# A nanobody against a Streptomyces M41 family peptidase

The nanobody covers a patch on a Streptomyces peptidase of family M41 where a helix ends and runs into a loop, with a second helix alongside. The patch offers exposed backbone, hydrophobic side chains and charges of both signs. All structures and binding effects described here come from computation, and none has been measured.

Target sequence, possibly a single domain: MSLRSTAEHEAAHAVVARHYRVPVHEVWVDPRTLAGRTECAKTSLQQTAVILAAGDLWCRELSALPYEDRACSDLRRFERDHGFQQLWHVEREARRILTQHREAVLGFAARLVREQHIVLTRSRAA

Starting nanobody: QVQLVESGGALVQPGGSLRLSCAASGFSFSLYNVRWYRQAPGKEREWVAGMTYIDGITSYEDSVKGRFTISRDDARNTVYLQMNSLKPEDTAVYYCNVYIGRNYWGQGTQVTVSS

Backbone model:
């Protein structure tokens, strides 16, 4: 596992949230623990499911970096709330969005590795 | 049943080349990412290279970039690792890997680089 892999995981969450125009409040990675987090605004159940699936899906299928199954808690929470039948549809949608925005994921991940903690206060106030 | 069989490992002099093969059965490489790892004696298994199934994006560990190339032949359901400019520190058992709900590994193939 590497900091870059964690950063790509978190960037995938953020990119899907931005695709849906869901505000992303902060994103961080910890180089010591290799933990990370993407915090975003609440949105519909369907969009939330796709955002939650994005991190593991990216690392598993869309990145050539080493893969470790670290999204167990996110996936288990999603499966509990939405059922296994919806998971297939949710992953298909995440794959579509992430494939469309590959450069955005990689660019944001590079920024995360560099900065480690990004506070995003973007709002529609403008 | 999912199986991976590596082959092509050999004893080679520094600067030499080898091509490793990973033949799959029970699944198609066109549907799953593949990764190569290696393990030197007394060390932990380390990632070497990977390739995505969707768009064939590759990535390499820094010490092998420019020397190693991963490729895929869907018709033969086989993945390759072309290793050029081999160095003594490349000596290891090489494994291919897929994740299909869990990790699957082959038995490995020994590469020895020695003068």
């Amino acid at each position: 596992m590497s900091l870059r892999s964690t950063a790509e995981h978190e960037a995938a969450h953020a990119v899907v949230a931005r695709h849906y125009r869901v505000p992303v409040h902060e994103v961080w990675v910890d180089p010591r623990t290799l933990a990370g987090r993407t915090e975003c605004a609440k949105t519909s159940l369907q969009q939330t499911a796709v955002i939650l699936a994005a991190g593991d899906l990216w690392c598993r299928e869309l990145s050539a970096l080493p893969y470790e199954d670290r999204a167990c808690s996110d996936l288990r929470r999603f499966e509990r709330d939405h059922g296994f039948q919806q998971l297939w549809h949710v992953e298909r949608e995440a794959r579509r969005i992430l494939t469309q925005h590959r450069e955005a994921v990689l660019g944001f991940a590079a920024r995360l590795v560099r900065e480690q903690h990004i506070v995003l206060t973007r709002s529609r106030a403008a | 049943q999912v199986q991976l069989v590596e082959s092509g490992g050999a004893l080679v002099q520094p600067g030499g080349s080898l091509r490793l093969s990973c033949a799959a059965s029970g699944f198609s490489f066109s549907l799953y990412n593949v990764r190569w790892y290696r393990q030197a004696p007394g060390k932990e298994r380390e990632w070497v290279a990977g390739m995505t199934y969707i768009d064939g994006i590759t990535s390499y560990e820094d010490s092998v970039k420019g020397r190693f190339t991963i490729s895929r032949d869907d018709a033969r359901n086989t993945v390759y690792l072309q290793m050029n400019s081999l160095k003594p520190e490349d000596t290891a058992v090489y494994y291919c890997n897929v994740y299909i709900g869990r990790n699957y590994w082959g038995q490995g193939t020994q590469v020895t680089v020695s003068s």

Numbering runs sequentially along each chain and follows no antibody scheme. On the target, the first helix ends with Cys59 to Leu62, the loop spans Ser63 to Asp69, and the second helix carries Arg95 and Arg102. Every mutation is in the nanobody. Each variant is made from the current lead and compared with it, beginning with the starting sequence.

## The helix end and its flanks

Variant 1 combines arginine 35 to lysine in CDR1, isoleucine 57 to glutamine in CDR2 and tyrosine 99 to valine in CDR3. Arg35 hydrogen-bonds to the target backbone at Cys59, Ser63 and Leu65, and lies against Pro66 and Tyr67. Ile57 touches target Arg102, while Tyr99 rests on target Arg60, Tyr67 and Asp69 and hydrogen-bonds to the last. With these mutations in place, predicted binding falls sharply, and the starting design stays the lead. The model finds no reliable placement for the nanobody. Losing the branched hydrogen-bond donor of arginine is a plausible cause, but the mutations cannot be separated.

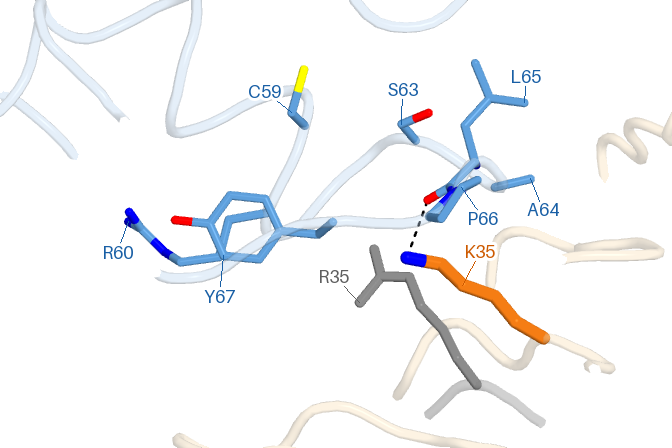
Arginine 35 to lysine beside target Cys59, Ser63 and Leu65, with the old side chain gray, the new one orange and target residues blue. Only one of the repeated predictions is pictured each time, with dashes for its possible hydrogen bonds; only those that persist from model to model count as bonds in the text.

Variant 2 pairs asparagine 33 to threonine with isoleucine 57 to phenylalanine. Asn33, in CDR1, hydrogen-bonds to the backbone of target Arg60, Glu61 and Ser63, and Ile57 lies on target Arg102. The variant behaves as an improved binder in the model and becomes the current lead. Thr33 keeps only the backbone bond to Glu61, while Phe57 covers both Arg102 and Leu106 of the target. Nanobody Trp47 gains a bond to the backbone of target Ala64, and Tyr53 gains one to target Arg95. Broader packing and slightly better seating may outweigh the lost bonds, though neither mutation can be credited alone.

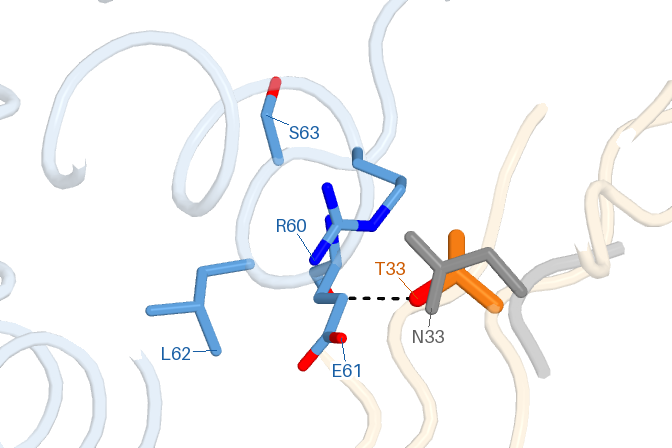
Asparagine 33 to threonine, with target Arg60 to Ser63.

Variant 3 changes tyrosine 99 to tryptophan, replacing the ring that lies on target Arg60, Tyr67 and Asp69 and bonds to Asp69. The mutation is predicted to be unfavorable for binding and is dropped. Trp99 touches the same residues without the hydrogen bond. That loss may contribute, as may the fit of a bulkier ring in this background.

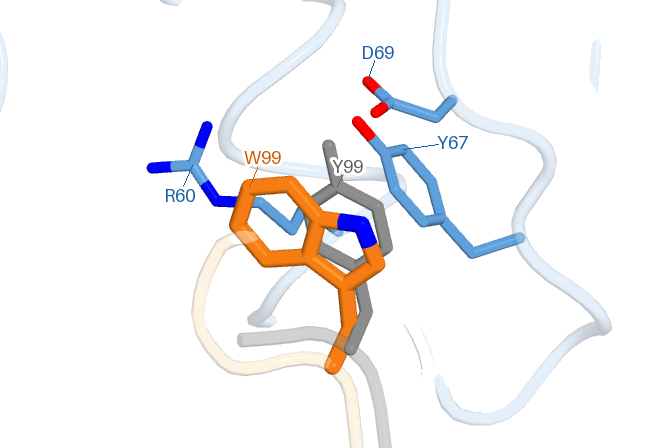
Tyrosine 99 to tryptophan, with target Arg60, Tyr67 and Asp69.

Variant 4 carries tyrosine 53 to serine, phenylalanine 57 to serine and tyrosine 99 to phenylalanine. Tyr53, in CDR2, bonds to target Glu61 and Arg95, Phe57 covers target Arg102 and Leu106, and Tyr99 bonds to target Asp69. Our model estimates that the set diminishes binding, so the lead stands. Both serines only graze the target, and Phe99 keeps its packing but cannot form the bond. Nanobody Trp47 also loses its bond to Ala64, and Ile54 leaves Arg95. Serine is probably too short to bridge these gaps.

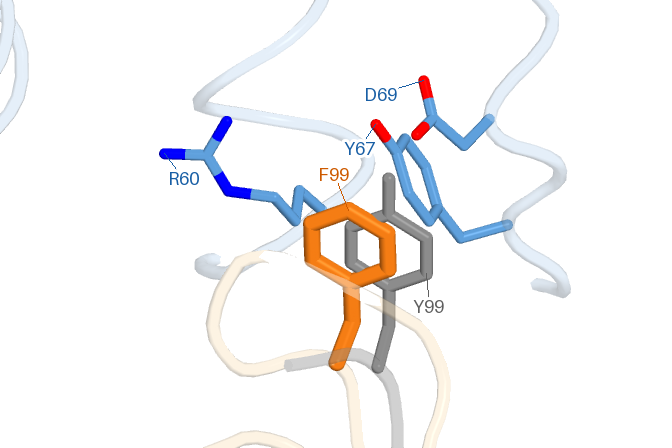
Tyrosine 99 to phenylalanine, with target Arg60, Tyr67 and Asp69.

Variant 5 changes only tyrosine 53 to phenylalanine, removing the hydroxyl from a residue that bonds to target Glu61 and Arg95. With phenylalanine in place, computed binding falls, and the mutation is not kept. The ring still rests on Glu61, but the bonds are gone, and a new contact between nanobody Tyr37 and target Pro66 does not compensate. A hydroxyl can both donate and accept hydrogen bonds, which likely suits a site between an acid and a base.

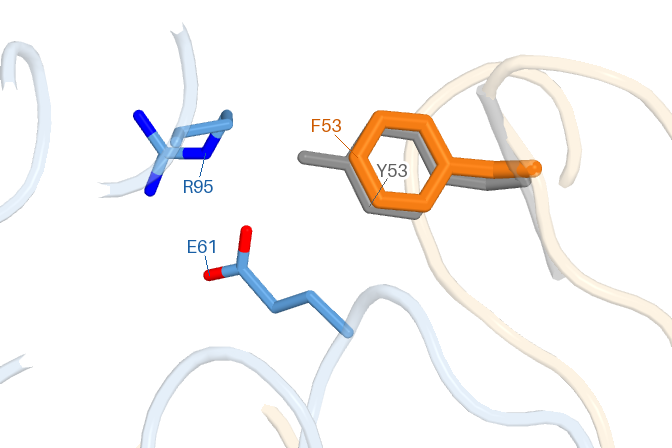
Tyrosine 53 to phenylalanine, with target Glu61 and Arg95.

Variant 6 changes arginine 35 to isoleucine. In the current lead, this arginine bonds to the backbone of target Cys59, Ser63 and Leu65 and touches Leu65 and Tyr67. The variant is modelled as a severely compromised binder and is set aside. No dependable bound arrangement emerges. The end of a helix exposes carbonyl oxygens that attract donors and positive charge, and a short hydrocarbon side chain offers neither, which probably explains the loss.

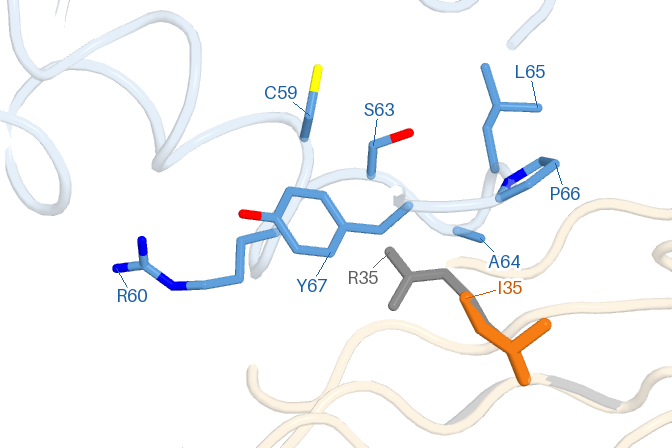
Arginine 35 to isoleucine, overlaid on the earlier design's pose, with target Cys59, Arg60 and Ser63 to Tyr67.

## The rim around Glu61, Asp69 and Arg102

Variant 7 brings together threonine 33 to asparagine, phenylalanine 57 to leucine and tyrosine 99 to phenylalanine. The old residues respectively bond to the backbone of target Glu61, cover target Arg102 and Leu106, and bond to target Asp69. The combination is predicted to be strongly unfavorable for binding and is discarded. Asn33 recovers its original backbone bonds, but Leu57 only brushes target Leu62, Ala64 and Arg102, and Phe99 packs without bonding. Extra hydrogen bonds at one position evidently do not guarantee a better interface.

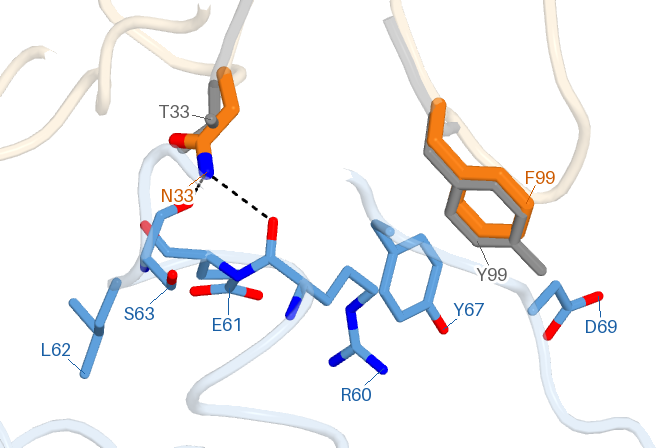
Threonine 33 to asparagine and tyrosine 99 to phenylalanine, with target Arg60 to Ser63, Tyr67 and Asp69.

Variant 8 joins tyrosine 53 to phenylalanine with tyrosine 99 to tryptophan. The first tyrosine bonds to target Glu61 and Arg95, the second to target Asp69. Our model estimates that the pair greatly diminishes binding, and the lead is unchanged. Phe53 again has packing alone, whereas Trp99 this time does bond to Asp69. The two individual penalties may be adding up, and the Asp69 bond is not enough to offset them.

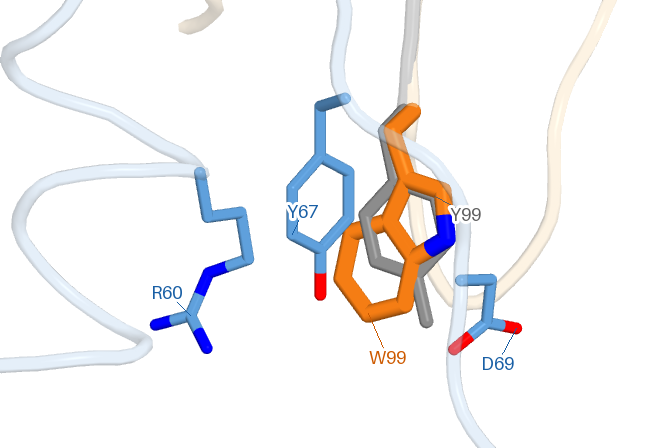
Tyrosine 99 to tryptophan, with target Arg60, Tyr67 and Asp69.

Variant 9 changes phenylalanine 57 to lysine, replacing the ring that lies across target Arg102 and Leu106. With lysine in place, predicted binding falls, so the phenylalanine stays. Lys57 makes only glancing contact with target Ala64 and Arg102. Nanobody Tyr53 picks up target Leu62, but Trp47 loses its bond to Ala64, Ile54 leaves Arg95 and Tyr99 no longer rests against Asp69. A flexible cation is probably a poor substitute for a flat ring against an arginine.

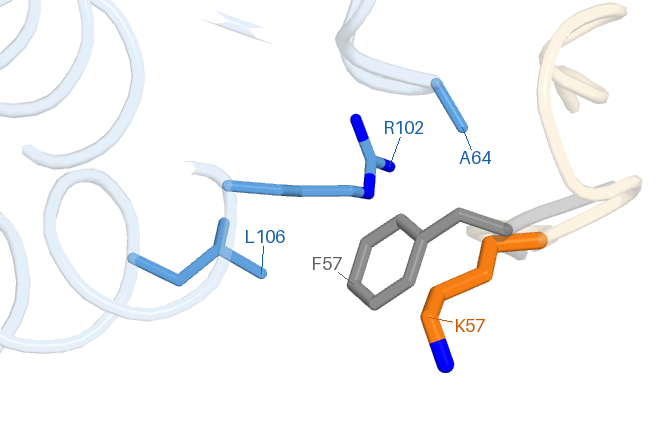
Phenylalanine 57 to lysine, with target Ala64, Arg102 and Leu106.

Variant 10 changes threonine 33 to tyrosine, at the position that bonds to the backbone of target Glu61. It behaves in the model as a much weaker binder and is not carried forward. The nanobody no longer has a well-defined position on the target. Threonine and asparagine both fit close to the helix end, so the large ring probably lacks room.

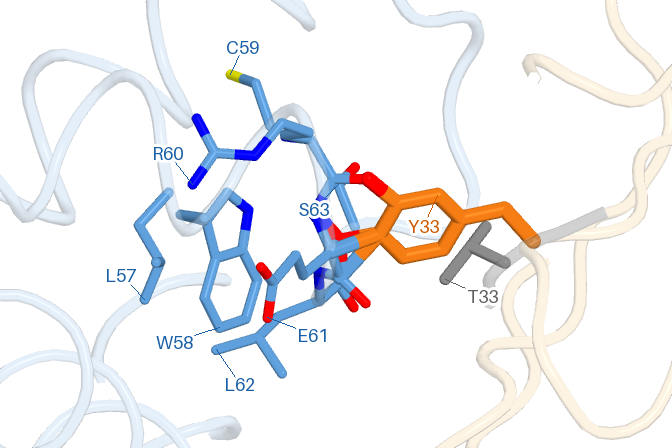
Threonine 33 to tyrosine, with target Leu57 to Ser63.

Variant 11 combines tyrosine 32 to histidine, aspartate 55 to glycine and tyrosine 99 to tryptophan. Tyr32, in CDR1, has no persistent target contact. Asp55, in CDR2, forms a salt bridge with target Arg102, and Tyr99 lies on target Arg60, Tyr67 and Asp69. The set is predicted to be favorable for binding and becomes the current lead. Neither His32 nor Gly55 steadily touches the target, Trp99 retains the packing and the Asp69 bond, and Phe57 loses target Leu106. These contacts do not explain the gain. Glycine might ease the CDR2 turn, but no variant tests that, and tryptophan alone lowers predicted binding in variant 3.

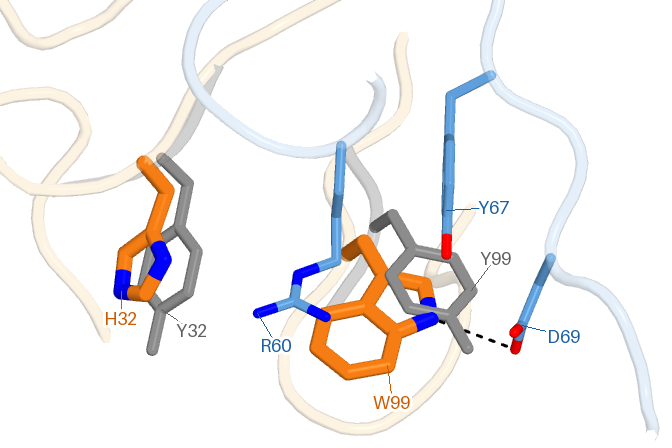
Tyrosine 99 to tryptophan and tyrosine 32 to histidine, with target Arg60, Tyr67 and Asp69.

## Along the Ser63 to Asp69 loop

Variant 12 pairs arginine 35 to asparagine with tyrosine 53 to phenylalanine. Arg35 now bonds to the backbone of target Cys59, Arg60, Ser63 and Leu65, and Tyr53 bonds to target Glu61 and Arg95. Our model estimates a large loss of binding, and neither mutation is kept. The complex cannot be placed with confidence. Asparagine is polar but probably too short to take over from arginine, and removing the Tyr53 hydroxyl likely adds to the cost.

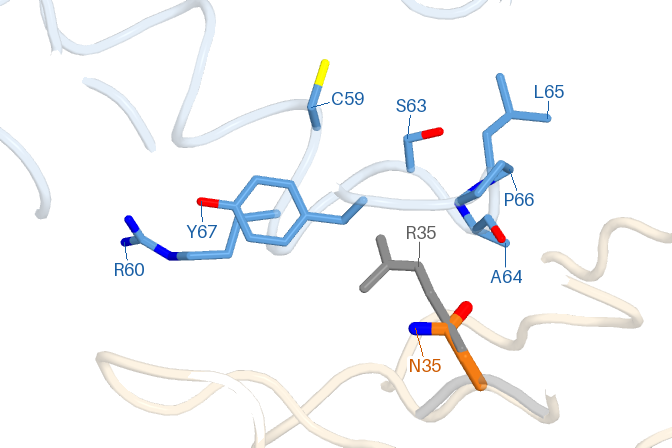
Arginine 35 to asparagine, overlaid on the earlier design's pose, with target Cys59, Arg60 and Ser63 to Tyr67.

Variant 13 changes tryptophan 99 to asparagine, removing the ring that covers target Arg60, Tyr67 and Asp69 and bonds to Asp69. With asparagine in place, modelled binding falls, so Trp99 remains. Asn99 still touches Arg60 and Tyr67 but loses Asp69. Farther away, nanobody Trp47 loses its Ala64 bond, and Ile54 shifts from target Leu62 and Arg95 to Thr99. A large ring here may help hold the whole nanobody in position.

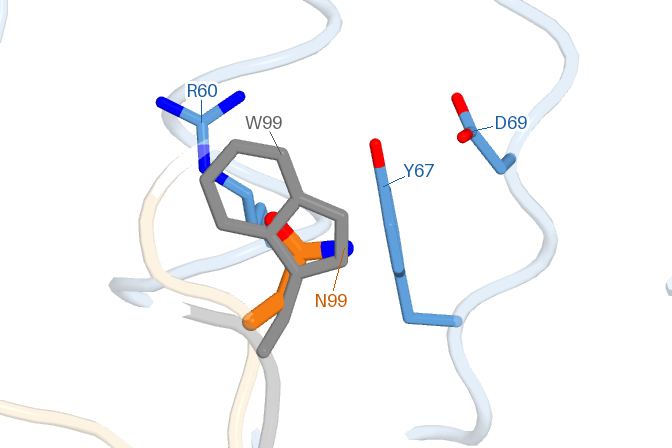
Tryptophan 99 to asparagine, with target Arg60, Tyr67 and Asp69.

Variant 14 carries arginine 35 to lysine and phenylalanine 57 to methionine. Arg35 bonds to the target backbone around the helix end, and Phe57 lies on target Arg102. The variant is predicted to be a far poorer binder and is dropped. Lys35 reaches the backbone of Cys59, Ser63 and Leu65 but misses Arg60, while Met57 touches target Leu106 instead of Arg102. Neighboring contacts shift, and nanobody Tyr53 loses its bond to target Glu61. Positive charge alone may not replace the flat guanidinium group, although the methionine could share the blame.

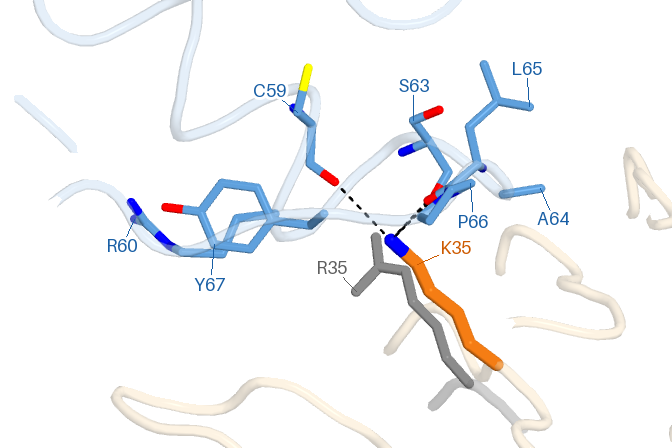
Arginine 35 to lysine, with target Cys59, Arg60 and Ser63 to Tyr67.

Variant 15 changes arginine 102 to histidine in the nanobody's CDR3, where the arginine only skims target Asp69. The mutation is predicted to be about neutral for binding, and the lead is retained. His102 has no lasting target contact, consistent with a peripheral position that contributes little.

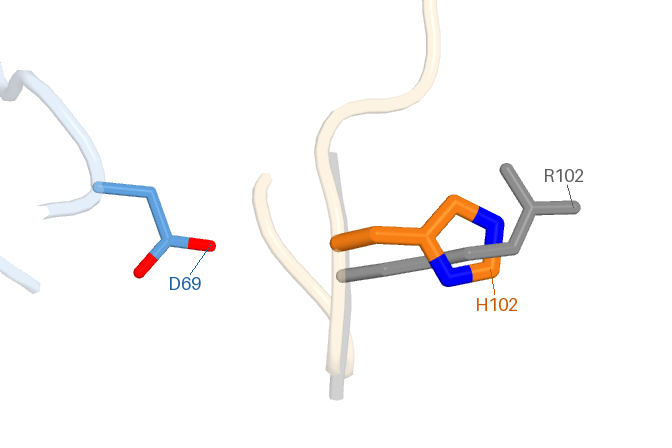
Nanobody arginine 102 to histidine, with target Asp69.

Variant 16 combines threonine 52 to leucine, tyrosine 53 to arginine and serine 59 to threonine, all in CDR2. Thr52 sits against target Leu62, Ser63 and Ala64, Tyr53 bonds to target Glu61 and Arg95, and Ser59 touches target Ala64. Our model estimates that binding is greatly diminished, and the set is discarded. No credible complex is obtained. Leucine may crowd the loop, and arginine may be repelled by target Arg95, but their effects are not separated.

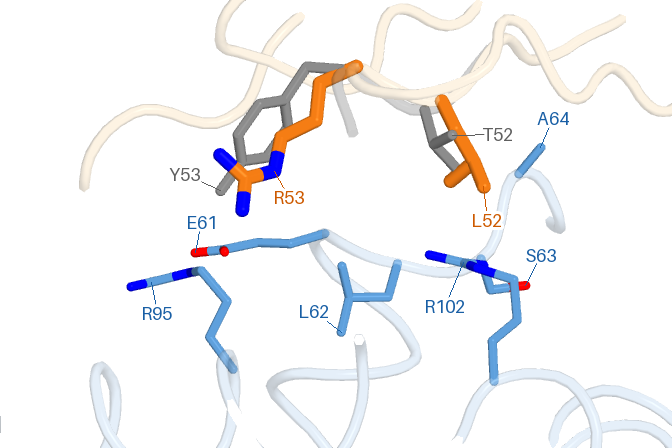
Threonine 52 to leucine and tyrosine 53 to arginine, with target Glu61 to Ala64, Arg95 and Arg102.

Variant 17 changes serine 59 to arginine, at a position that touches only target Ala64. With arginine in place, predicted binding rises, and this variant becomes the current lead. Arg59 lies along target Ala64 and Leu65, bonds to the Ser63 backbone and forms a salt bridge with Glu8 on another helix. Nanobody Arg35 gives up its own bond to Ser63, and Thr52 loses contact with that residue. The added reach and charge pairing appear to outweigh both these losses and the like charges of target Arg4 and Arg102 nearby.

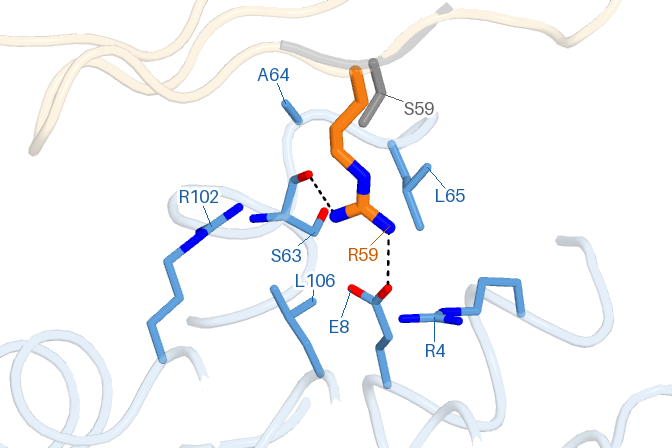
Serine 59 to arginine, with target Arg4, Glu8, Ser63 to Leu65, Arg102 and Leu106.

Variant 18 pairs arginine 59 to serine with asparagine 103 to aspartate. Arg59 engages target Glu8 and Ser63 to Leu65, while Asn103, in CDR3, lightly touches target Asp69. The variant behaves as a compromised binder in the model and is not kept. Ser59 touches only Ala64, and Asp103 makes no steady contact. Nanobody Arg35 and Thr52 regain target Ser63, but Tyr37 loses a bond to the backbone of target Tyr67. Losing Arg59 is the likely cause, given variant 17, though repulsion between Asp103 and target Asp69 may contribute.

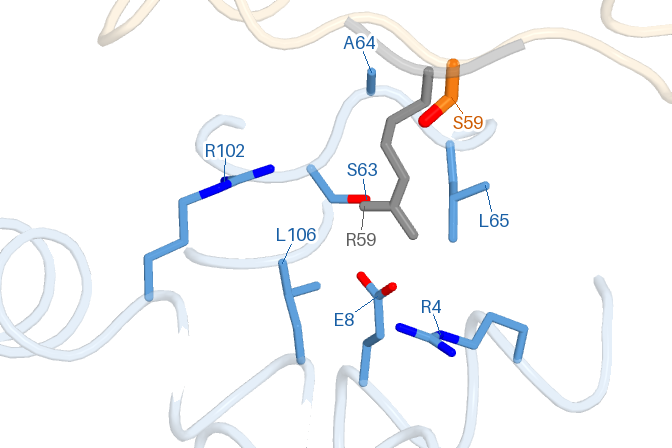
Arginine 59 to serine, with target Arg4, Glu8, Ser63 to Leu65, Arg102 and Leu106.

## The whole interface

The best design is variant 17, which carries His32, Thr33, Gly55, Phe57, Arg59 and Trp99. Its interface is modelled with confidence, and it is predicted to bind far better than the starting nanobody.

Final nanobody: QVQLVESGGALVQPGGSLRLSCAASGFSFSLHTVRWYRQAPGKEREWVAGMTYIGGFTRYEDSVKGRFTISRDDARNTVYLQMNSLKPEDTAVYYCNVWIGRNYWGQGTQVTVSS

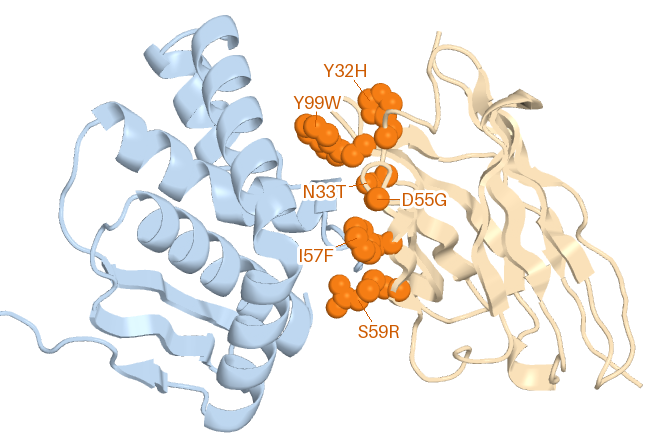
The final complex, with the target pale blue, the nanobody pale orange and side chains that differ from the start as orange spheres.

The predictions favor a binder that supplies hydrogen bonds to the exposed backbone at the target's helix end and loop. Nanobody Arg35 appears central, since every variant replacing it has a large predicted loss, including the single change to isoleucine. Beside it, position 33 suits a small polar residue, and Thr52 fits against target Leu62 and Ala64. Framework Tyr37 and Trp47, never mutated here, pack against the loop and bond to its backbone.

Around that center, the predictions favor tyrosine at 53 to link target Glu61 and Arg95, phenylalanine at 57 against target Arg102, and arginine at 59 to reach target Glu8. Position 99 suits a large aromatic against target Arg60 and Tyr67. The choice between tyrosine and tryptophan seems to depend on the background, and the final model has no bond from this position to Asp69. The salt bridge from nanobody Asp55 appears dispensable, and nanobody position 102 tolerates histidine. The predictions argue against replacing Arg35, adding a bulky ring at 33, removing the hydroxyl at 53, putting lysine at 57 or shrinking the side chain at 99.